# Mutating a nanobody against a bacterial KOW domain

The target, a bacterial KOW domain-containing protein: MAPGALADSEVEDVLRRVDAAAVEPRPKLVFAVGQKVKIVDGPFRDFTGTVEEFNPERSRVKVSLSIFGRPVPVVLEPVQLEAA

The starting binder, a nanobody: QVQLQESGGGLVQAGGSLRLTCALSERLSRILAVGWFRQPPGKEREFVASLLWRLGTAHYTDSVKGRFTISRDNAENTLYLQMNSLKTEDTAVYYCAAEVRLRSGGPDSEIYWGQGTQVTVSS

A model of the two together, with the target as the first chain:
């Protein structure tokens, strides 16, 4: 009796399950231009600012921080922000 | 009551140097940034320099870049402004300031001000 090879559909099913398990569902972070945000991680944590640009494909958010009432532009990742 | 106290002001000739000192109260917490402002005679208070508390990154108004240096000494809880190549237009009352987060996790901040120290640059 020759050992049975896994059918291609069974291999694809296993790979599909592994890929699905590797990508855990999470709410996607979406930020609008003009939205007020608070920084929750990194060296700018506890600062607040306004979203100037959002590039979800590069995981980049350009935020204008307010420091002494002056705008200071910084580039952050979406996971570092939450809605203020 | 006094959260910030400036010292080191005075009269200096143009081209000279002066170092301002600001003692920060140990009661200040959740500091976001510290800085220096100045009020020239007959004008509004204007930004001079700031220092981000955690990063230590400095920012300067254009007219003082290359001449002024903001720094701090954590061991003594002290903020400095080194002023070189002073000009008559640098004459002003200089104030130190600290921007603090009012509540952990909250969005609001407040700026605490010192009493000011006079700097006069003579020609």
């Amino acid at each position: 009796m020759a050992p049975g090879a896994l059918a291609d559909s069974e291999v694809e099913d296993v790979l599909r399950r592994v890929d699905a398990a590797a990508v855990e569902p999470r709410p996607k972070l979406v930020f609008a231009v003009g939205q007020k945000v608070k920084i929750v991680d990194g060296p700018f944590r506890d600062f607040t600012g306004t979203v100037e640009e959002f590039n979800p494909e590069r995981s980049r958010v350009k935020v204008s921080l307010s420091i002494f009432g002056r705008p200071v532009p910084v580039v952050l990742e979406p996971v570092q922000l939450e809605a203020a | 009551q006094v959260q910030l106290q400036e010292s080191g002001g005075g009269l200096v000739q143009a081209g000279g140097s002066l170092r301002l000192t600001c003692a920060l109260s140990e009661r200040l917490s959740r500091i976001l940034a510290v800085g220096w402002f100045r009020q020239p005679p007959g004008k509004e208070r204007e930004f001079v320099a700031s220092l981000l508390w955690r990063l230590g990154t400095a920012h300067y108004t254009d007219s003082v870049k290359g001449r002024f240096t903001i720094s701090r000494d954590n061991a003594e809880n002290t903020l400095y402004l080194q002023m070189n190549s002073l000009k008559t237009e640098d004459t002003a009352v200089y104030y130190c300031a600290a921007e603090v987060r009012l509540r952990s996790g909250g969005p609001d901040s407040e700026i605490y001000w010192g009493q000011g120290t006079q700097v006069t640059v003579s020609s």

The site combines hydrophobic target residues (Pro43, Phe44, Phe47, Ile67, Phe68) with charged ones (Arg45, Asp46, Arg70). The binder's Ala33, Phe37, Ser50, Ala97, Glu99 and Ile111 surround target Phe68, while its Leu32, Leu52 and Leu55 cover the other hydrophobic residues.

Nothing here has been made or tested: structures and outcomes are all computed. Numbering runs sequentially along each chain, not by an antibody scheme. Every mutation is in the binder, and each trial is compared with the reference, the best design so far.

## Trial 1: Ala33→Leu, Val34→Ala

Q: True or false: these mutations boost predicted affinity.

A: False; it falls sharply. Ala33 sits against target Phe68, which Val34 only grazes, and the variant has no reliable pose. Leucine may be too bulky here.

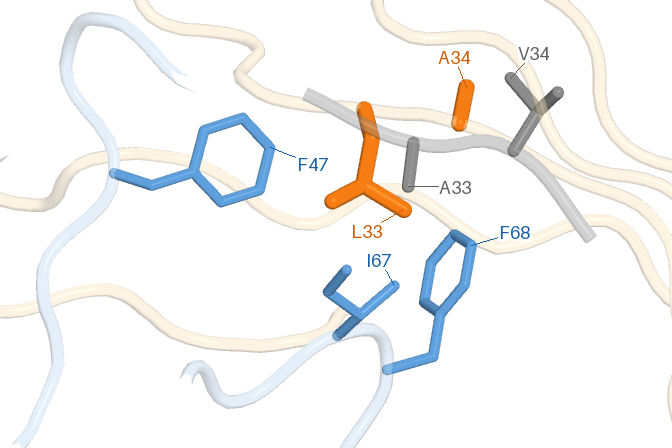
Ala33→Leu and Val34→Ala by target Phe47, Ile67 and Phe68, with old side chains gray, new ones orange and target residues blue. Here and below, any dashes link polar atoms that lie close in one sampled model; the text counts only contacts that most of the models share.

## Trial 2: Gly35→Ile, Ala98→Trp

Q: Does the modelled binder attach better after these mutations?

A: No, far less well. Both original residues are tiny and just brush target Phe68. Their large replacements may not fit, and no convincing complex emerges.

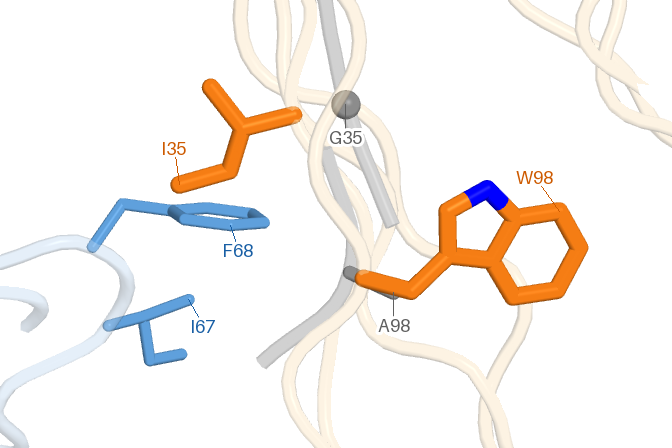
Gly35→Ile and Ala98→Trp near target Ile67 and Phe68.

## Trial 3: Ala33→Val, Glu99→Arg

Q: Say whether this pair raises predicted binding.

A: It doesn't; it lowers it greatly. Both original residues contact target Phe68, and Glu99 also hydrogen-bonds to its backbone. Branched valine or long, positive arginine could disturb that fit, but the pose is too uncertain to tell.

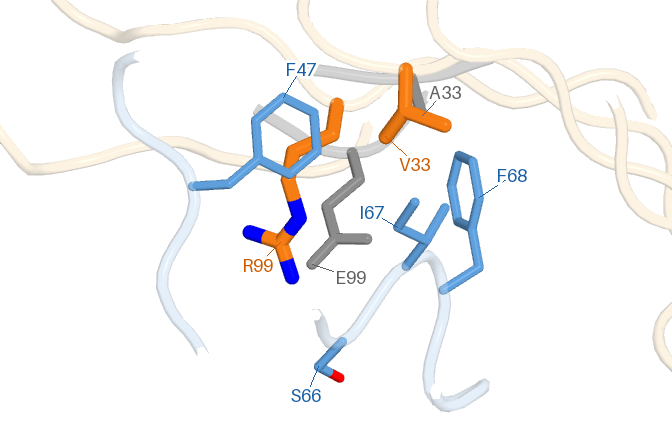
Ala33→Val and Glu99→Arg near target Ser66, Ile67 and Phe68.

## Trial 4: Arg30→Gly, Asp108→Glu

Q: Does this variant gain or lose predicted affinity?

A: Neither; it is about unchanged. These CDR1 and CDR3 positions make no lasting contact with the target before or after, which probably explains their tolerance.

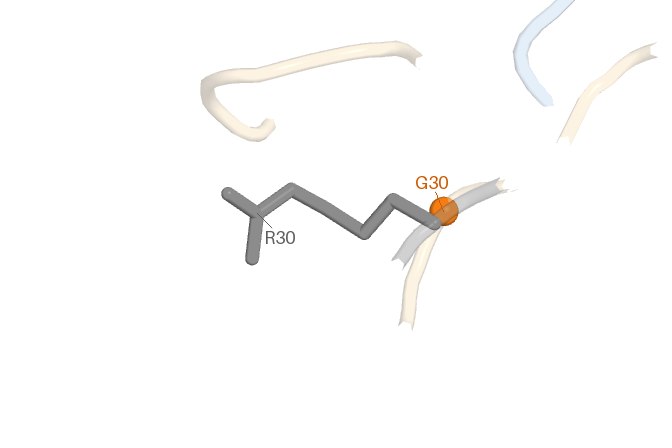
Arg30→Gly, with no target residue close enough to draw.

## Trial 5: Gly35→Glu, Glu99→Asp

Q: Is this variant worth pursuing for binding?

A: No, it is predicted to bind worse. Glu35 presses on target Phe68 and forms a salt bridge with target Arg70, while Asp99 keeps the backbone hydrogen bond. But the binder shifts: Leu32, Ser50 and Leu52 lose their respective contacts with target Asp46, Phe68 and Phe47. The new contacts apparently don't compensate.

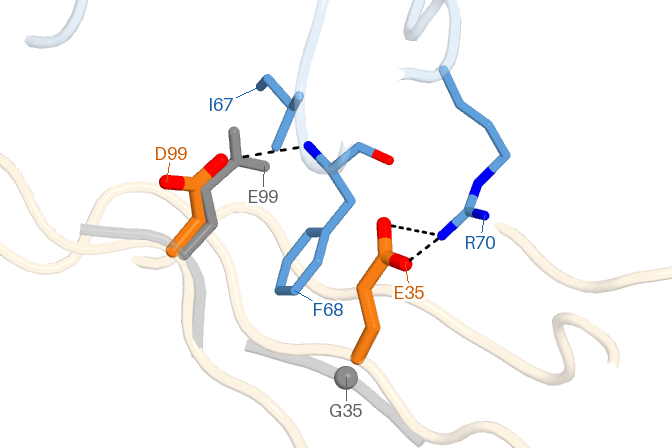
Glu99→Asp and Gly35→Glu by target Ile67, Phe68 and Arg70.

## Trial 6: Gly35→Asn, Pro107→Trp

Q: True or false: these mutations improve computed affinity.

A: False; it drops steeply, and the pose becomes uncertain. Gly35 lies beside target Phe68, and Pro107 skims target Thr48. Added bulk at either could be responsible.

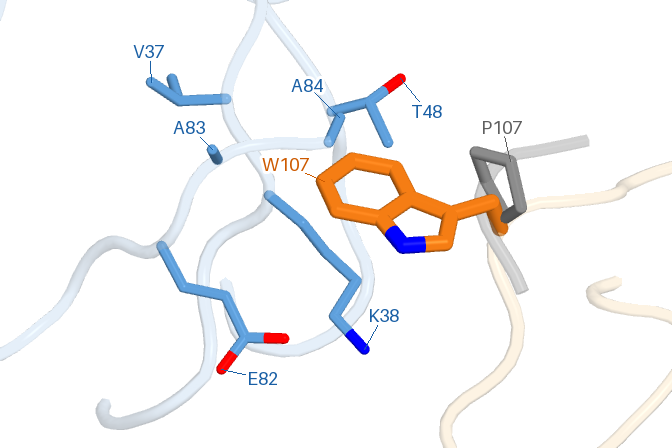
Pro107→Trp near target Lys38 and Thr48.

## Trial 7: Gly35→Pro, Arg54→Leu, Gly106→Glu

Q: Is the binder expected to attach better with these mutations?

A: No, much less well, with no dependable pose. Leucine cannot reproduce Arg54's salt bridge to target Asp46 or its hydrogen bond to the target's Arg45 backbone. Replacing the flexible glycines near target Phe68 and Lys38 may also strain the binder.

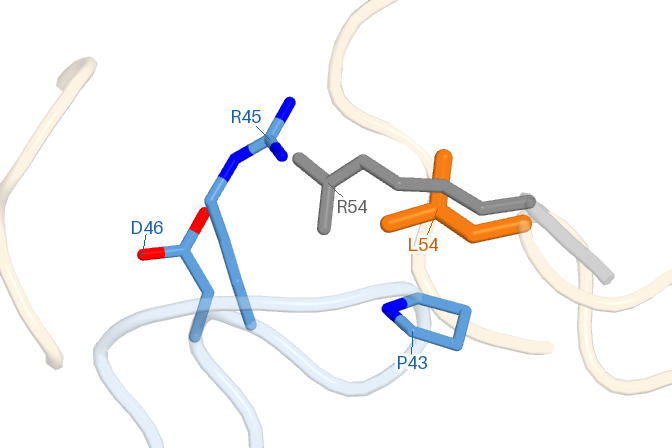
Arg54→Leu near target Pro43, Arg45 and Asp46.

## Trial 8: Val34→Pro, Gly35→Lys, Leu52→Phe

Q: Say whether this trio raises modelled binding.

A: It doesn't; binding falls heavily and the placement is unreliable. Proline may distort the backbone beside target Phe68, and lysine may crowd it. Phenylalanine also adds bulk where Leu52 fits against target Phe44, Phe47 and Ile67.

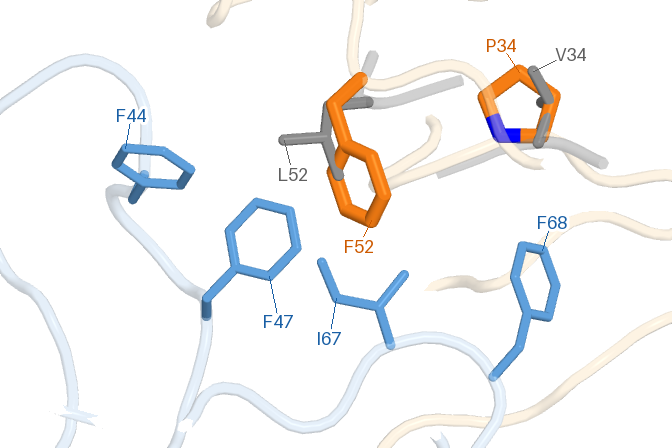
Leu52→Phe and Val34→Pro near target Phe44, Phe47, Ile67 and Phe68.

## Trial 9: Ala33→Lys, Arg54→Gln

Q: Does this variant gain or lose computed affinity?

A: It loses a great deal, and no trustworthy pose remains. Glutamine lacks the charge to pair with target Asp46, and lysine puts a long, charged chain beside target Phe68. Every enlargement of Ala33 has accompanied a large loss, suggesting a tight space.

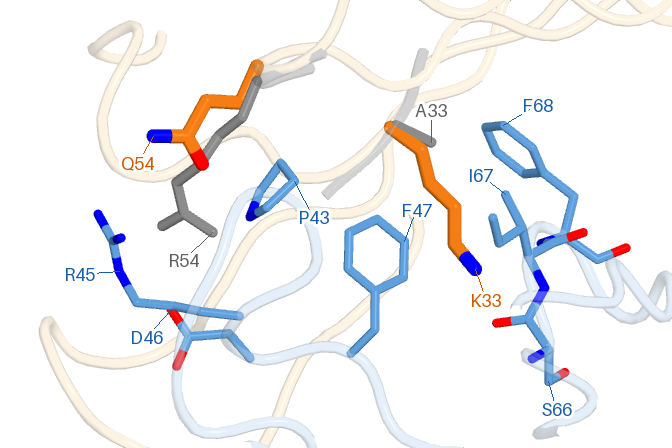
Ala33→Lys and Arg54→Gln near target Arg45, Asp46 and Phe68.

## Trial 10: Glu99→Gln, Leu102→Pro

Q: Is this variant worth pursuing for binding?

A: Yes, it is predicted to bind better, and it becomes the reference. Gln99 keeps the contacts with target Phe68, adds a hydrogen bond to the target's Ser66 backbone and rests against target Ile67. An amide can donate hydrogen bonds, unlike a carboxylate, which may outweigh those lost at binder Arg101 and Gly105. Position 102 stays clear of the target, though proline could help by stiffening CDR3.

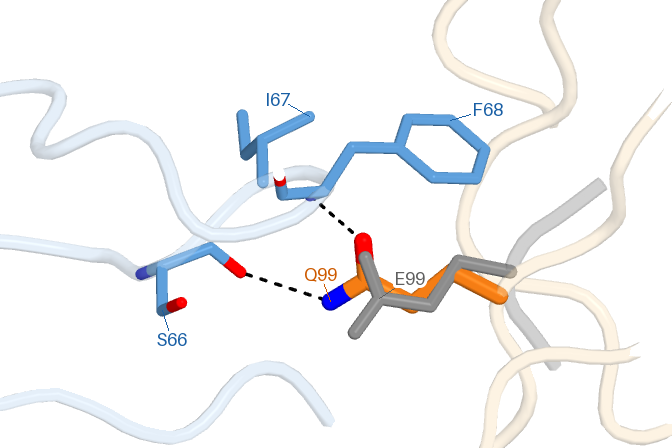
Glu99→Gln by target Ser66, Ile67 and Phe68.

## Trial 11: Leu32→Phe, Pro107→Gly

Q: True or false: these mutations boost predicted affinity.

A: False; it goes down. Position 32 trades target Asp46 for Phe44 and Ile67, keeping Phe47, and the pose shifts. Gly107 loses proline's backbone hydrogen bond to target Thr48, and binder Arg54 loses its bond to the target's Arg45 backbone. The extra hydrophobic contact seems insufficient to offset this.

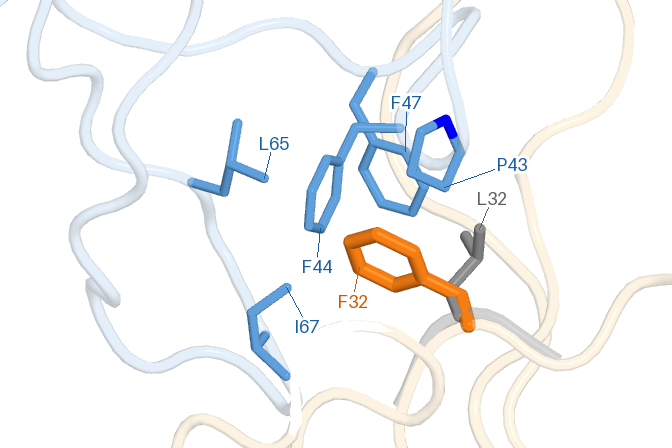
Leu32→Phe by target Phe44, Phe47 and Ile67.

## Trial 12: Leu32→Phe, Leu52→Met, Leu55→Val

Q: Does the modelled binder attach better after these mutations?

A: No, less well. Phe32 and Val55 keep the leucines' partners, while Met52 swaps target Ile67 for Phe44. Binder Arg54 again loses its hydrogen bond to target Arg45, and binder Arg101 its packing against target Asp46. Phe32 is shared with the previous trial, making it a suspect.

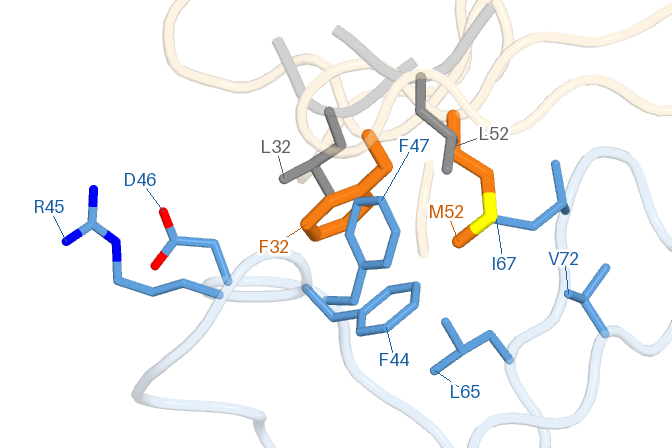
Leu52→Met and Leu32→Phe by target Phe44, Asp46, Phe47 and Ile67.

## Trial 13: Val34→Ala, Ser50→Asp, Leu52→Val

Q: Say whether this trio raises predicted binding.

A: It does, and all three mutations enter the reference. Asp50 stays against target Phe68 and adds a salt bridge to target Arg70, a plausible source of the gain. Val52 exchanges target Ile67 for Phe44. Ala34 still only grazes target Phe68, and its acceptance here points to Leu33 as the trouble in trial 1.

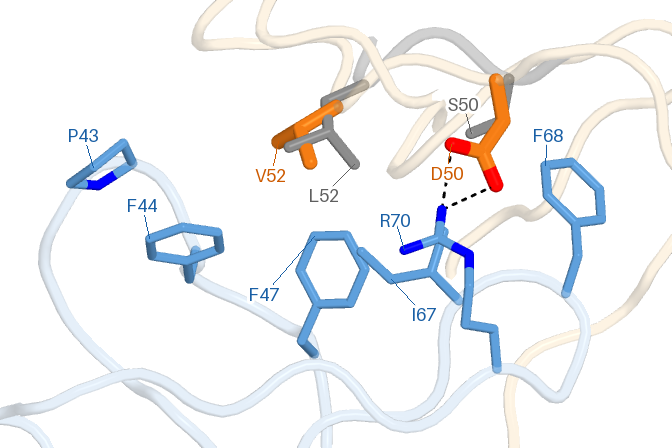
Leu52→Val and Ser50→Asp by target Phe44, Phe47, Phe68 and Arg70.

## Trial 14: Asp50→Arg, Arg54→Phe, Ile111→Lys

Q: Does this variant gain or lose predicted affinity?

A: It loses heavily. Arg50 replaces the salt bridge to target Arg70 with a likely repulsion. Phe54 keeps contact with target Pro43 but gives up the polar links to target Arg45 and Asp46, and Lys111 brings charge beside target Phe68. The binder shifts, losing packing at Leu32, Val52 and Leu55.

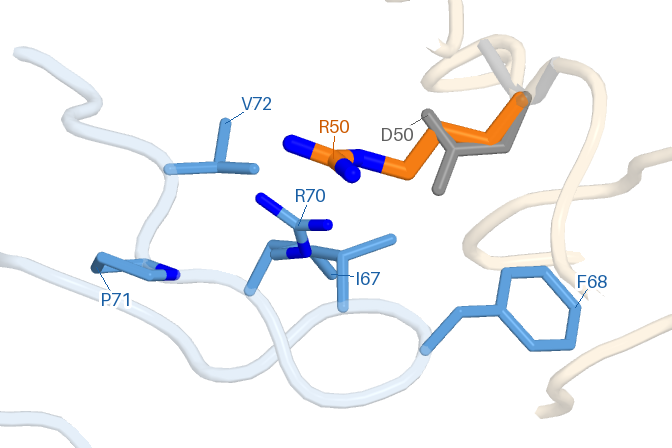
Asp50→Arg by target Phe68 and Arg70.

## Trial 15: Leu32→Tyr, Val52→Leu

Q: Is this variant worth pursuing for binding?

A: Yes, it is expected to bind better, and it takes over as the reference. Tyr32 lies against target Phe44 and Phe47 and hydrogen-bonds to the target's Arg45 backbone as binder Arg54 lets go of it. Tyrosine's hydroxyl may supply what phenylalanine lacked. The restored Leu52 leaves target Phe47, keeps Phe44 and reaches Ile67 and Val72, so it may share the credit.

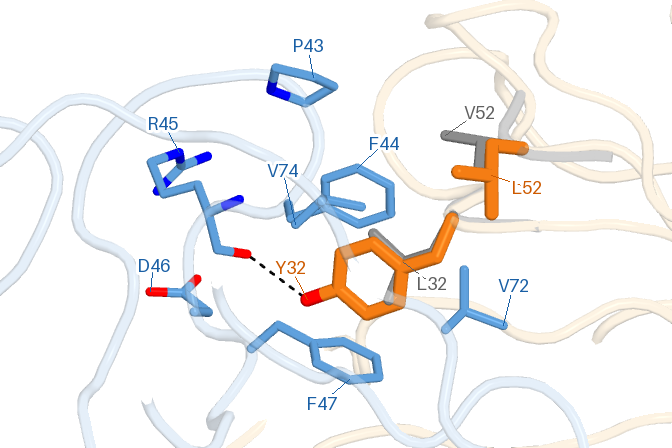
Leu32→Tyr and Val52→Leu by target Phe44, Arg45, Phe47 and Val72.

## Trial 16: Asp50→Ser, Gln99→Glu, Asp108→Thr

Q: True or false: these mutations improve computed affinity.

A: False; it declines. Ser50 loses the salt bridge to target Arg70, and Glu99 the hydrogen bond to target Ser66, while Thr108 merely brushes target Asp46 and Thr48. This supports the value of Asp50 and Gln99 without separating them.

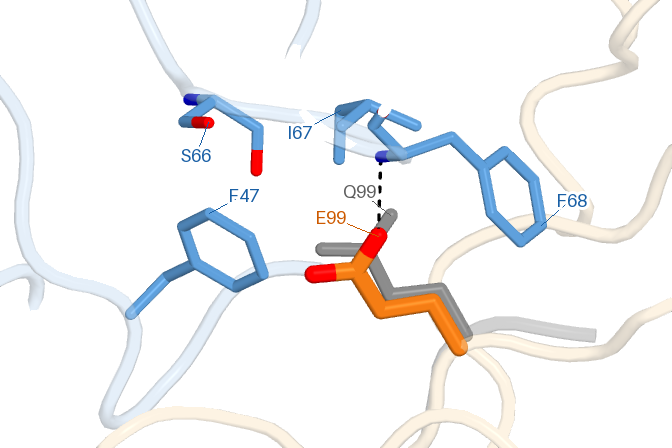
Gln99→Glu by target Ser66, Ile67 and Phe68.

## Trial 17: Arg54→Ser, Ala97→Val

Q: Is the binder predicted to attach better with these mutations?

A: No, about as before, so the reference stands. Val97 contacts target Phe68 as alanine did. In this reference Arg54 only leans on target Pro43, which serine also manages.

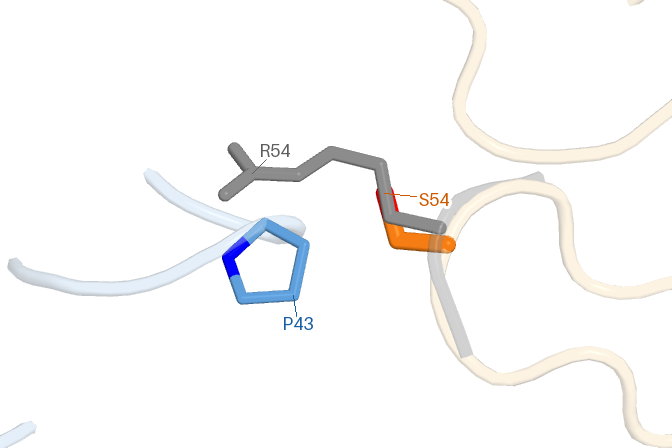
Arg54→Ser beside target Pro43.

## What this target wants

The best design comes from trial 15 and carries Leu32→Tyr, Val34→Ala, Ser50→Asp, Glu99→Gln and Leu102→Pro. It has a confidently modelled interface and is predicted to bind far better than the start.

Its sequence: QVQLQESGGGLVQAGGSLRLTCALSERLSRIYAAGWFRQPPGKEREFVADLLWRLGTAHYTDSVKGRFTISRDNAENTLYLQMNSLKTEDTAVYYCAAQVRPRSGGPDSEIYWGQGTQVTVSS

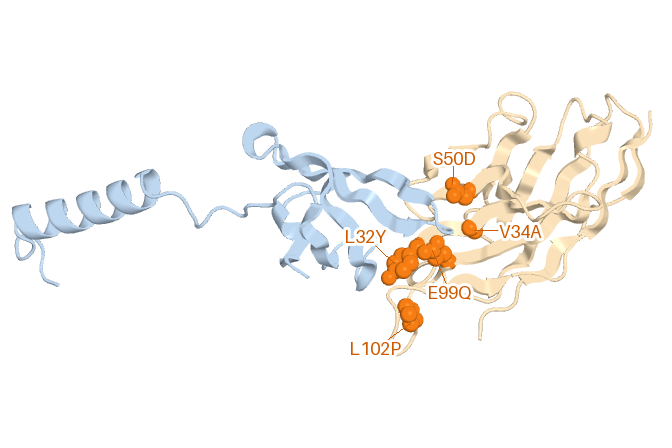
The final complex, with the target pale blue, the binder pale orange and side chains that differ from the start as orange spheres.

The predictions favor enclosing target Phe68 with the binder's Phe37, Ile111 and a small hydrophobic residue at 97. They favor Tyr32 and medium aliphatic side chains at 52 and 55 over the patch formed by target Phe44, Phe47, Ile67 and Val72.

Around that core they favor matched polar groups on the binder: Asp50 for target Arg70, Arg101 for target Asp46, the Gln99 amide for the target's Ser66 and Phe68 backbone, and the Tyr32 hydroxyl for its Arg45 backbone.

They disfavor enlarging binder Ala33 or Gly35, phenylalanine at 32, and positive charge facing target Arg70. Since every trial combines mutations, these preferences for individual residues remain inferences.